# A nanobody against UPF0235 protein C7378_2053

The nanobody covered a surface of UPF0235 protein C7378_2053, from Terriglobia, formed by an early helix, the turn after it, a loop from later in the chain and the C-terminal end of the sequence shown. All structures and effects described here were computed, and none was confirmed by experiment.

Target sequence: MSRFKSAENSAELRARLVREGSLILEIKVIPRAPVSGVAERMANGALKIKVAAPPEKGKANDEVCAVLAEYLDVPKRNVEVMLGHTSHQKRVRVVI

Starting nanobody: QVQLVESGGGLVQAGGSLRLSCAASGYTSRISGAGWFRQAPGKEREGVAAMNVASGFALYADSVKGRFTISRDKGKNTVYLQMDSLKPEDTATYYCAALDRRRPGWKNGHWGQGTQVTVSS

Computed backbone of the complex, before any changes:
Amino acid sequence: MSRFKSAENSAELRARLVREGSLILEIKVIPRAPVSGVAERMANGALKIKVAAPPEKGKANDEVCAVLAEYLDVPKRNVEVMLGHTSHQKRVRVVI
Amino acid sequence: QVQLVESGGGLVQAGGSLRLSCAASGYTSRISGAGWFRQAPGKEREGVAAMNVASGFALYADSVKGRFTISRDKGKNTVYLQMDSLKPEDTATYYCAALDRRRPGWKNGHWGQGTQVTVSS
Repeated sequence: MSRFKSAENSAELRARLVREGSLILEIKVIPRAPVSGVAERMANGALKIKVAAPPEKGKANDEVCAVLAEYLDVPKRNVEVMLGHTSHQKRVRVVI
Repeated sequence: QVQLVESGGGLVQAGGSLRLSCAASGYTSRISGAGWFRQAPGKEREGVAAMNVASGFALYADSVKGRFTISRDKGKNTVYLQMDSLKPEDTATYYCAALDRRRPGWKNGHWGQGTQVTVSS
């Protein structure tokens, strides 16, 4: 169940990236998780991302970008935090 | 300004191949990405392939994955779409588009006027 839902979400976001040339994603960070990864889409449309790194400073932001890059199969440099650098709620841009 | 000109369209039998070209001119240093779109009569325009022009990273629509390849000649400011194993449903007007480095998204980018691809049975 969860693998199927994750695969569909990733494919949908990749299709939007092709269609629009960029994505804006609302992210809720779950800090201090045992394993980093994309968890689920929340009811408000935000994407919940677990990070093993501490929640503050650039380490969490770098890990969010790395997790999203792997999830979407895009280069990490194509993923950038736009807003919420010090917040658990972030706005992230993905470009082609 | 940036101008894009497509070429390479034509009539081809199913199973055949075509290579589309998109030559860019003008202030091309502002281009960060390139893409191909297509529109058949009575249908909405759809994205086919896109790439980052610096890294070469590419993405494809599911309907063309494995059959189409986007590529770039850095020296000629030209982007290509190699189309193999063509099917009648690939018949459409194909447009190239370029992403502007400063304003992401195809709507803020540059577009060609299109080239017709017709795939017969």

Residues are numbered sequentially along each chain, without an antibody numbering scheme. Each step changed the binder and was compared with the baseline, the best design up to that point.

At the start, the binder's CDR2 placed Ala50 and Asn52 against the target's Ile96, Phe57 against the loop from Asp73 to Pro75, and Leu59 against the helix. In CDR3, Leu99 and Trp106 met the turn around the target's Gly21.

## The helix, the turn and the Pro75 loop

Step 1 combined Leu59Ile and Asn108Trp, and the binder's predicted hold on the target was stronger. Leu59 had lain against the target's Leu17 and Val18, whereas Ile59 met Arg14 and Val18. Asn108 had lacked a lasting contact, but Trp108 covered the target's Glu20 and Gly21 and hydrogen-bonded to the backbone of Val18 and Arg19. Glycine leaves backbone exposed, which may suit a broad, flat ring. The binder resettled, with its Trp106 giving up hydrogen bonds to Val18 and Glu20 and its Phe57 reaching Ile96. Both changes entered the baseline, their separate shares unknown.

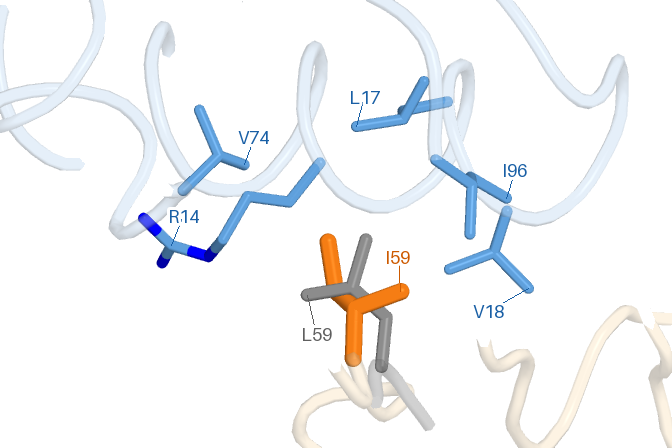
Leu59Ile near the target's Arg14, Leu17 and Val18, with the old side chain in gray, the new one in orange and target residues in blue. Only one of the repeated predictions is pictured each time, with dashes for its possible hydrogen bonds; the discussion ignores those that don't recur across predictions.

In step 2, the form carrying Phe57Leu and Trp108Arg was predicted to grip far less tightly. No reliable placement emerged for the binder. It had lost both the ring lying over the target's Val74, Pro75 and Ile96 and the ring covering the turn, and either loss could have been responsible.

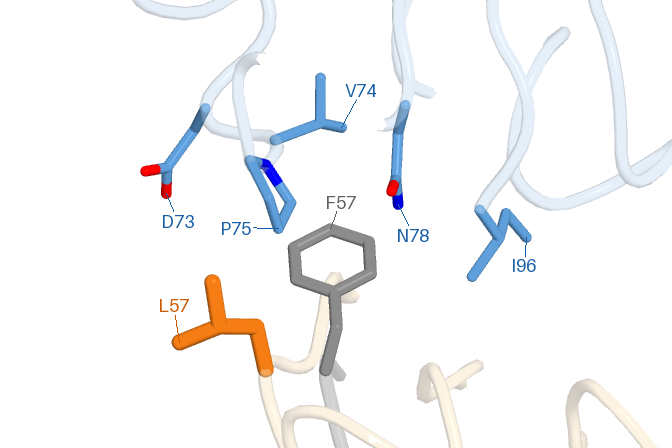
Phe57Leu beside the target's Val74, Pro75 and Ile96.

With Ile59Val and Trp106Ile in step 3, the target was expected to find the binder an essentially unchanged partner. Val59 still met the target's Arg14 and Val18 and added Ile96. Trp106 had rested on the target's Val95, while Ile106 only grazed Glu20. Either both changes were mild or they offset each other, and neither was kept.

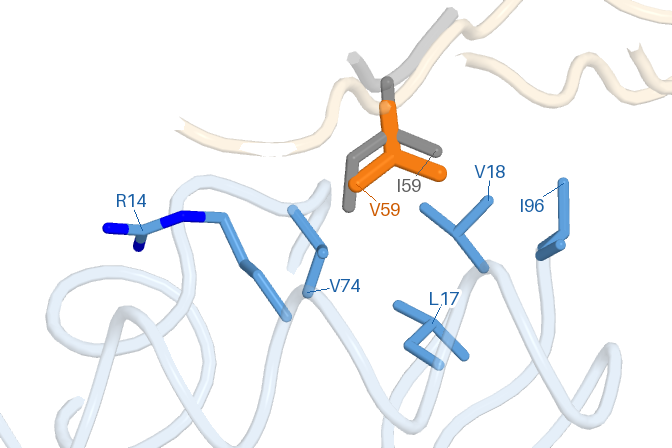
Ile59Val among the target's Arg14, Val18 and Ile96.

Step 4 paired Phe57Leu with Leu99Arg, and the modelled hold was much weaker. The binder's position became uncertain, so no new contacts could be read. Besides removing the ring at 57, the pair put a long, charged side chain where Leu99 had offered the target's Gly21 a nonpolar surface.

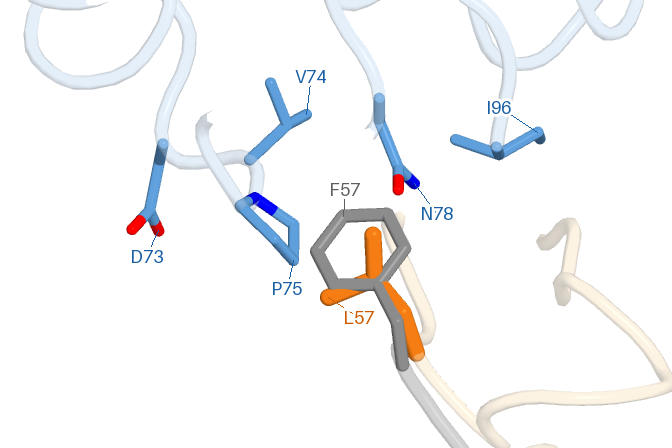
Phe57Leu facing the target's loop from Asp73 to Pro75.

The Lys107Gln form of step 5 was computed to grip about as tightly as the baseline. Both side chains merely brushed the target's Glu20, which suggests that the lysine's charge contributed little. A salt bridge appeared between the binder's Lys65 and the target's Asp73 without evident benefit. The baseline stayed as it was.

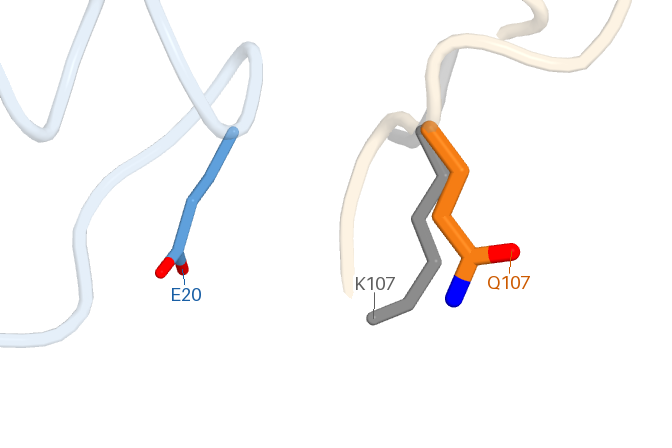
Lys107Gln next to the target's Glu20.

Phe57Leu and Trp108Met, in step 6, made a far looser predicted partner, with no dependable docking. Methionine is hydrophobic, but it has neither tryptophan's flat face nor its ring NH to offer the target's turn. Since Phe57 was also replaced, the cost at 108 could not be separated out.

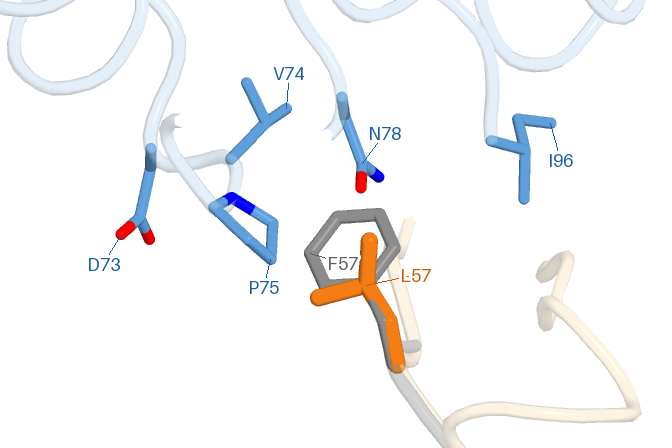
Phe57Leu, laid onto the earlier design's pose, near the target's Val74, Pro75 and Ile96.

## The hydrophobic patch between Val18 and Ile96

In the step 7 variant, Phe57Met with Ile59Phe, the predicted hold was far weaker. The complex did not settle into a convincing arrangement. Moving the aromatic ring from 57 to 59 may have uncovered the target's Pro75, crowded its Arg14 and Val18, or both.

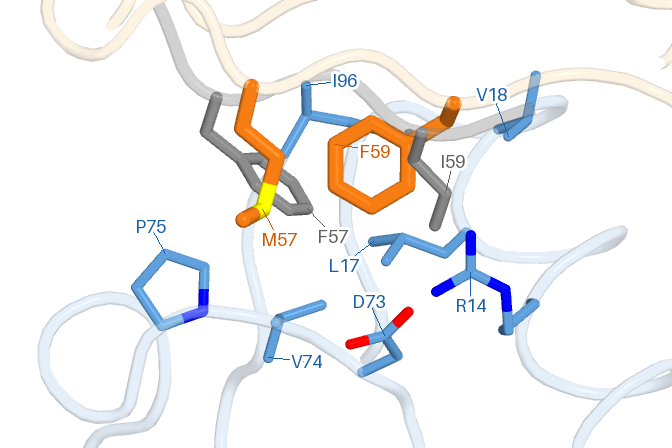
Ile59Phe and Phe57Met near the target's Arg14, Val18, Pro75 and Ile96.

Step 8 introduced Ile59Leu and Trp108Asp, a form expected to grip less tightly. Leu59 returned to the target's Leu17 and Val18, and Asp108 found no stable partner, perhaps because a short, acidic side chain suits a turn bearing Glu20 poorly. The binder shifted toward its starting contacts: Trp106 regained its hydrogen bonds to Val18 and Glu20, while Phe57 left Ile96 and framework Phe37 left Arg19. Trp106 thus appeared to stand in at the turn when 108 did not occupy it.

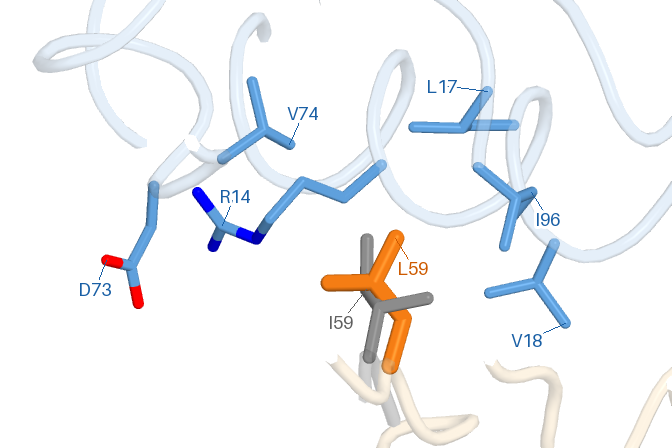
Ile59Leu beside the target's Arg14, Leu17 and Val18.

With Ala50Ser and Phe57Leu in step 9, the target was predicted to find a much looser partner. Serine brought a hydroxyl to where alanine had touched the target's nonpolar Ile96, and no trustworthy complex resulted. Leu57 had now given this outcome alongside several different changes, making it the likely common cause, although it was never tried alone.

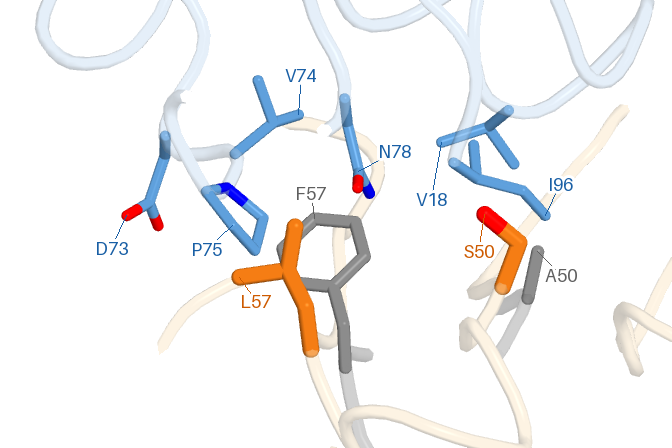
Phe57Leu and Ala50Ser around the target's Val74, Pro75 and Ile96.

Step 10 joined Phe57Val to Lys107Arg, and the computed hold was far weaker. The binder again lacked a well-defined position. The change at 107 preserved the charge at a peripheral site, so suspicion fell mainly on valine, probably too short to span the target's Pro75 and Ile96.

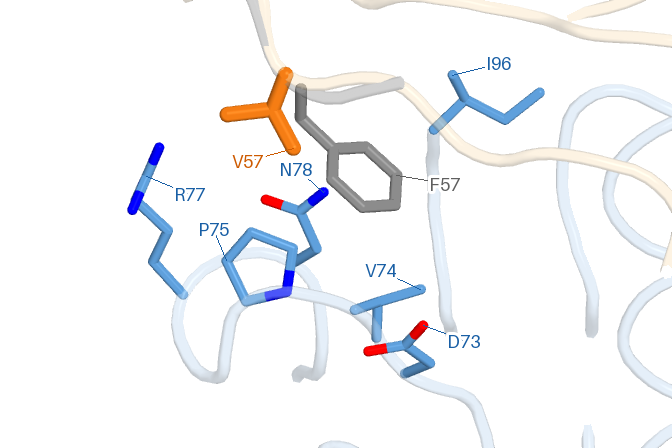
Phe57Val opposite the target's Val74, Pro75 and Ile96.

The Ile59Asp form of step 11 was predicted to grip far less tightly. This change alone left the binder without a credible placement. Although the target's Arg14 offered a positive charge nearby, isoleucine had also lain against Val18, and stripping water from a carboxylate there probably cost more than any charge pairing could repay.

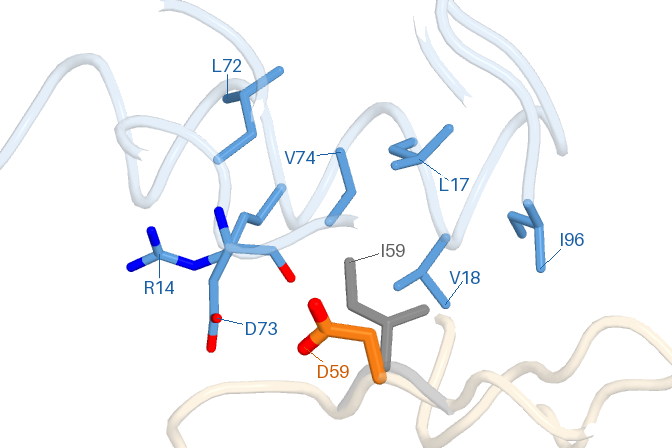
Ile59Asp, laid onto the earlier design's pose, near the target's Arg14, Val18 and Asp73.

Leu99Tyr and Gly105Met, in step 12, gave a looser modelled partner. Tyr99 touched the target's Gly21 as leucine had, and position 105 made no persistent contact before or after. The binder's Ala50 lost touch with Ile96. The added bulk may have disturbed the seating, but the contacts did not show which change was responsible.

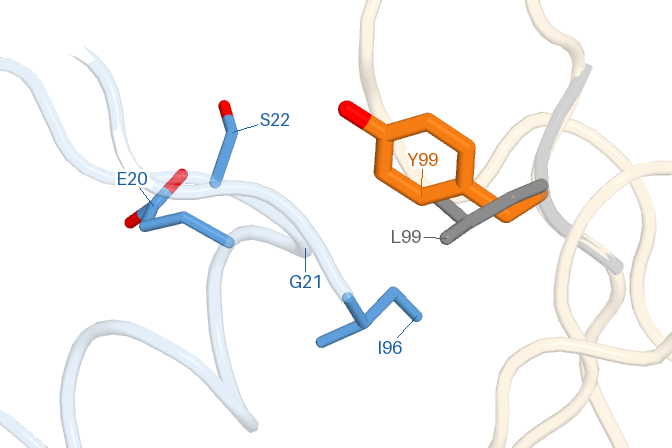
Leu99Tyr near the target's Glu20, Gly21 and Ile96.

In the step 13 variant, Ala50Gly with Ile59Val, the predicted hold was weaker. Without alanine's methyl group, Gly50 only skimmed the target's Val18 and Ile96. Val59 met Arg14, Val18 and Ile96, and the binder's Asp62 reached the target's Ala11. Shrinking two side chains plausibly left the hydrophobic patch underfilled.

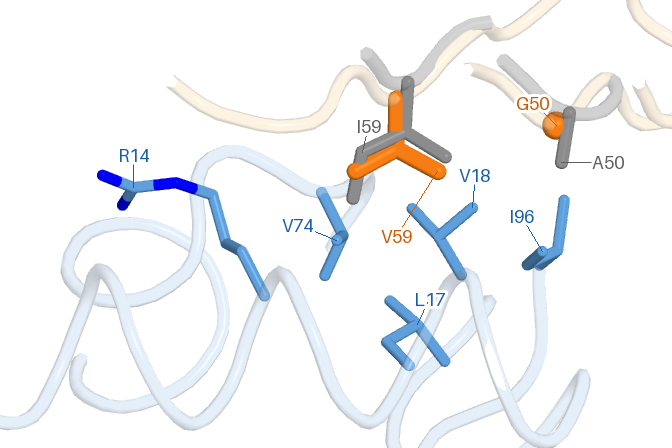
Ile59Val and Ala50Gly near the target's Arg14, Val18 and Ile96.

## Pro75, Ile96 and the neighboring surface

The Phe57Trp form of step 14 was predicted to grip more tightly. Tryptophan met the same target residues as phenylalanine, namely Val74, Pro75 and Ile96. Aromatic faces stack well against proline rings, and the larger indole presumably covered this surface more fully. Trp57 joined the baseline.

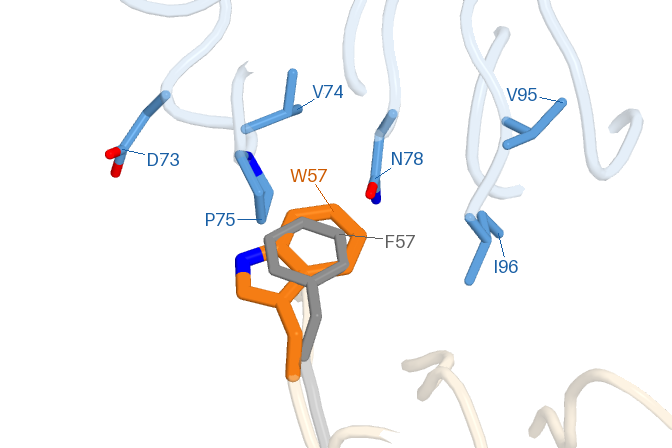
Phe57Trp against the target's Val74, Pro75 and Ile96.

With Trp57Met in step 15, the target was expected to find a far looser partner. Met57 kept the target's Pro75 and Ile96 but lost Val74, and the binder's Trp106 lost a backbone hydrogen bond to Ser22. This single change supported the inference that 57 needed a broad ring as well as hydrophobicity.

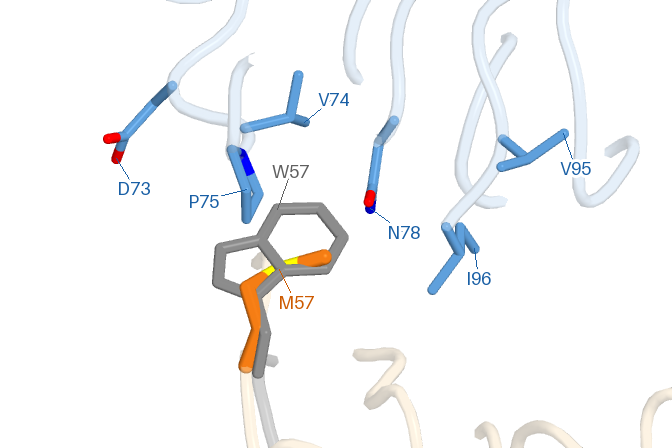
Trp57Met beside the target's Val74, Pro75 and Ile96.

Step 16 combined Leu99Ile and Lys107Gln, and the modelled hold was stronger. Ile99 retained leucine's contact with the target's Gly21 and also reached Ile96, which the binder's Trp108 ceased to touch. Gln107, like lysine, hardly met Glu20. Lys107Gln alone had made little difference on an earlier baseline, so isoleucine's differently branched shape was the likelier source of the gain. Both changes were carried forward.

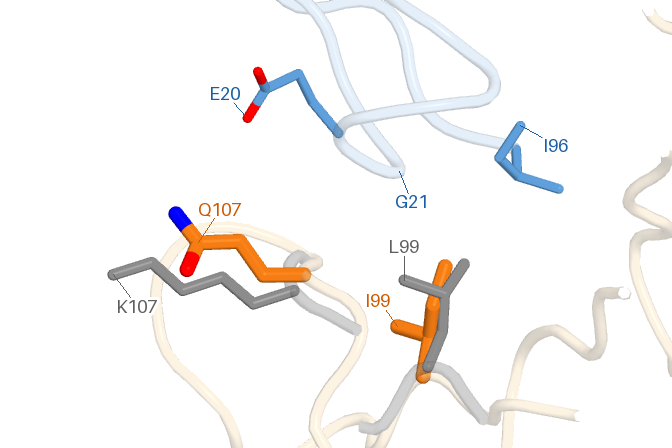
Leu99Ile and Lys107Gln near the target's Glu20, Gly21 and Ile96.

The Ile59Val form of step 17 was computed to grip far less tightly. Val59 kept the target's Val18 but no longer reached Arg14. Valine had preserved that contact in steps 3 and 13, so the cost of losing one carbon apparently depended on the surrounding design.

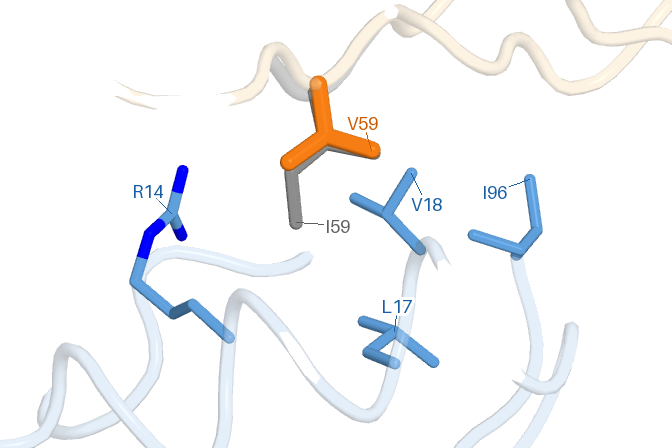
Ile59Val near the target's Arg14 and Val18.

Trp57Phe and Trp106Leu, in step 18, made a much looser predicted partner. Phe57 met the same target residues as tryptophan, and Leu106 stayed on Val95 but lacked the backbone hydrogen bond to Ser22. A new salt bridge from the binder's Asp62 to Arg14 and renewed contact between its Trp108 and Ile96 did not compensate. Undoing step 14 probably explained part of the loss, leaving the share of 106 uncertain.

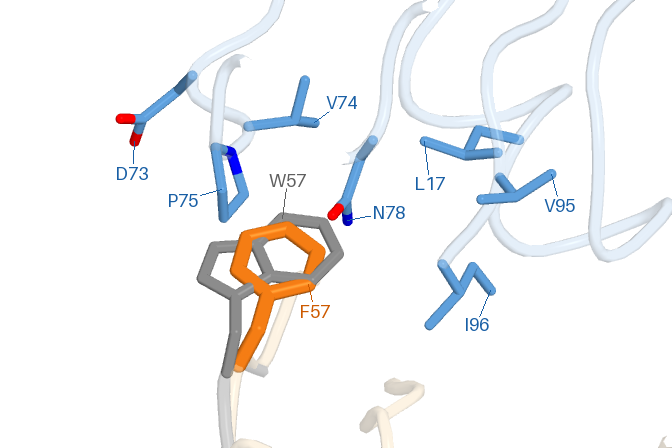
Trp57Phe against the target's Val74, Pro75 and Ile96.

## What the target wants from a binder

The best design came from step 16 and carried Phe57Trp, Leu59Ile, Leu99Ile, Lys107Gln and Asn108Trp. It was predicted to bind far better than the starting nanobody, with moderate confidence in the modelled interface.

Final nanobody: QVQLVESGGGLVQAGGSLRLSCAASGYTSRISGAGWFRQAPGKEREGVAAMNVASGWAIYADSVKGRFTISRDKGKNTVYLQMDSLKPEDTATYYCAAIDRRRPGWQWGHWGQGTQVTVSS

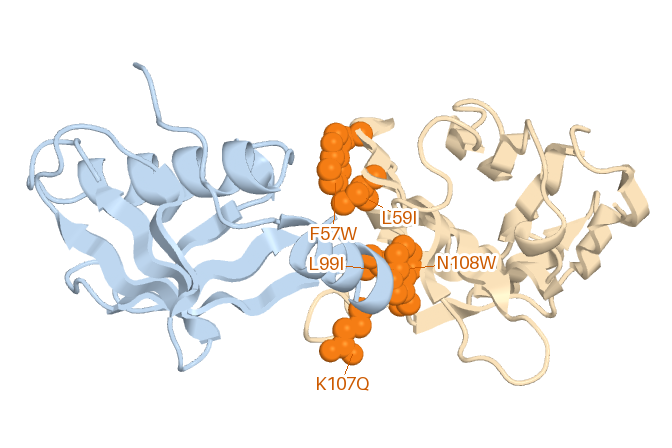
The whole final complex, with the target in pale blue, the binder in pale orange and the side chains that differ from the start as orange spheres.

The predictions favored close nonpolar coverage combined with hydrogen bonds to exposed target backbone. The clearest preferences were in the binder's CDR2: a large aromatic at 57, preferably tryptophan, over the target's Val74, Pro75 and Ile96, and isoleucine at 59 against Arg14 and Val18. Ala50 and the unvaried Asn52 also enclosed Ile96, with Asn52 bonding to its backbone.

In CDR3, on evidence from paired changes, the predictions favored isoleucine at 99 between the target's Gly21 and Ile96, and tryptophan at 108 across the turn. Trp106 stayed by Ser22 and Val95, though its necessity was unsettled, and 107 accepted lysine or glutamine.

The predictions argued against nonaromatic side chains at 57 and against aspartate or, in the final setting, valine at 59. Replacing Ala50 or Trp108, or enlarging 99, also accompanied losses, though never in isolation. Salt bridges that appeared at the rim came with no predicted gain overall.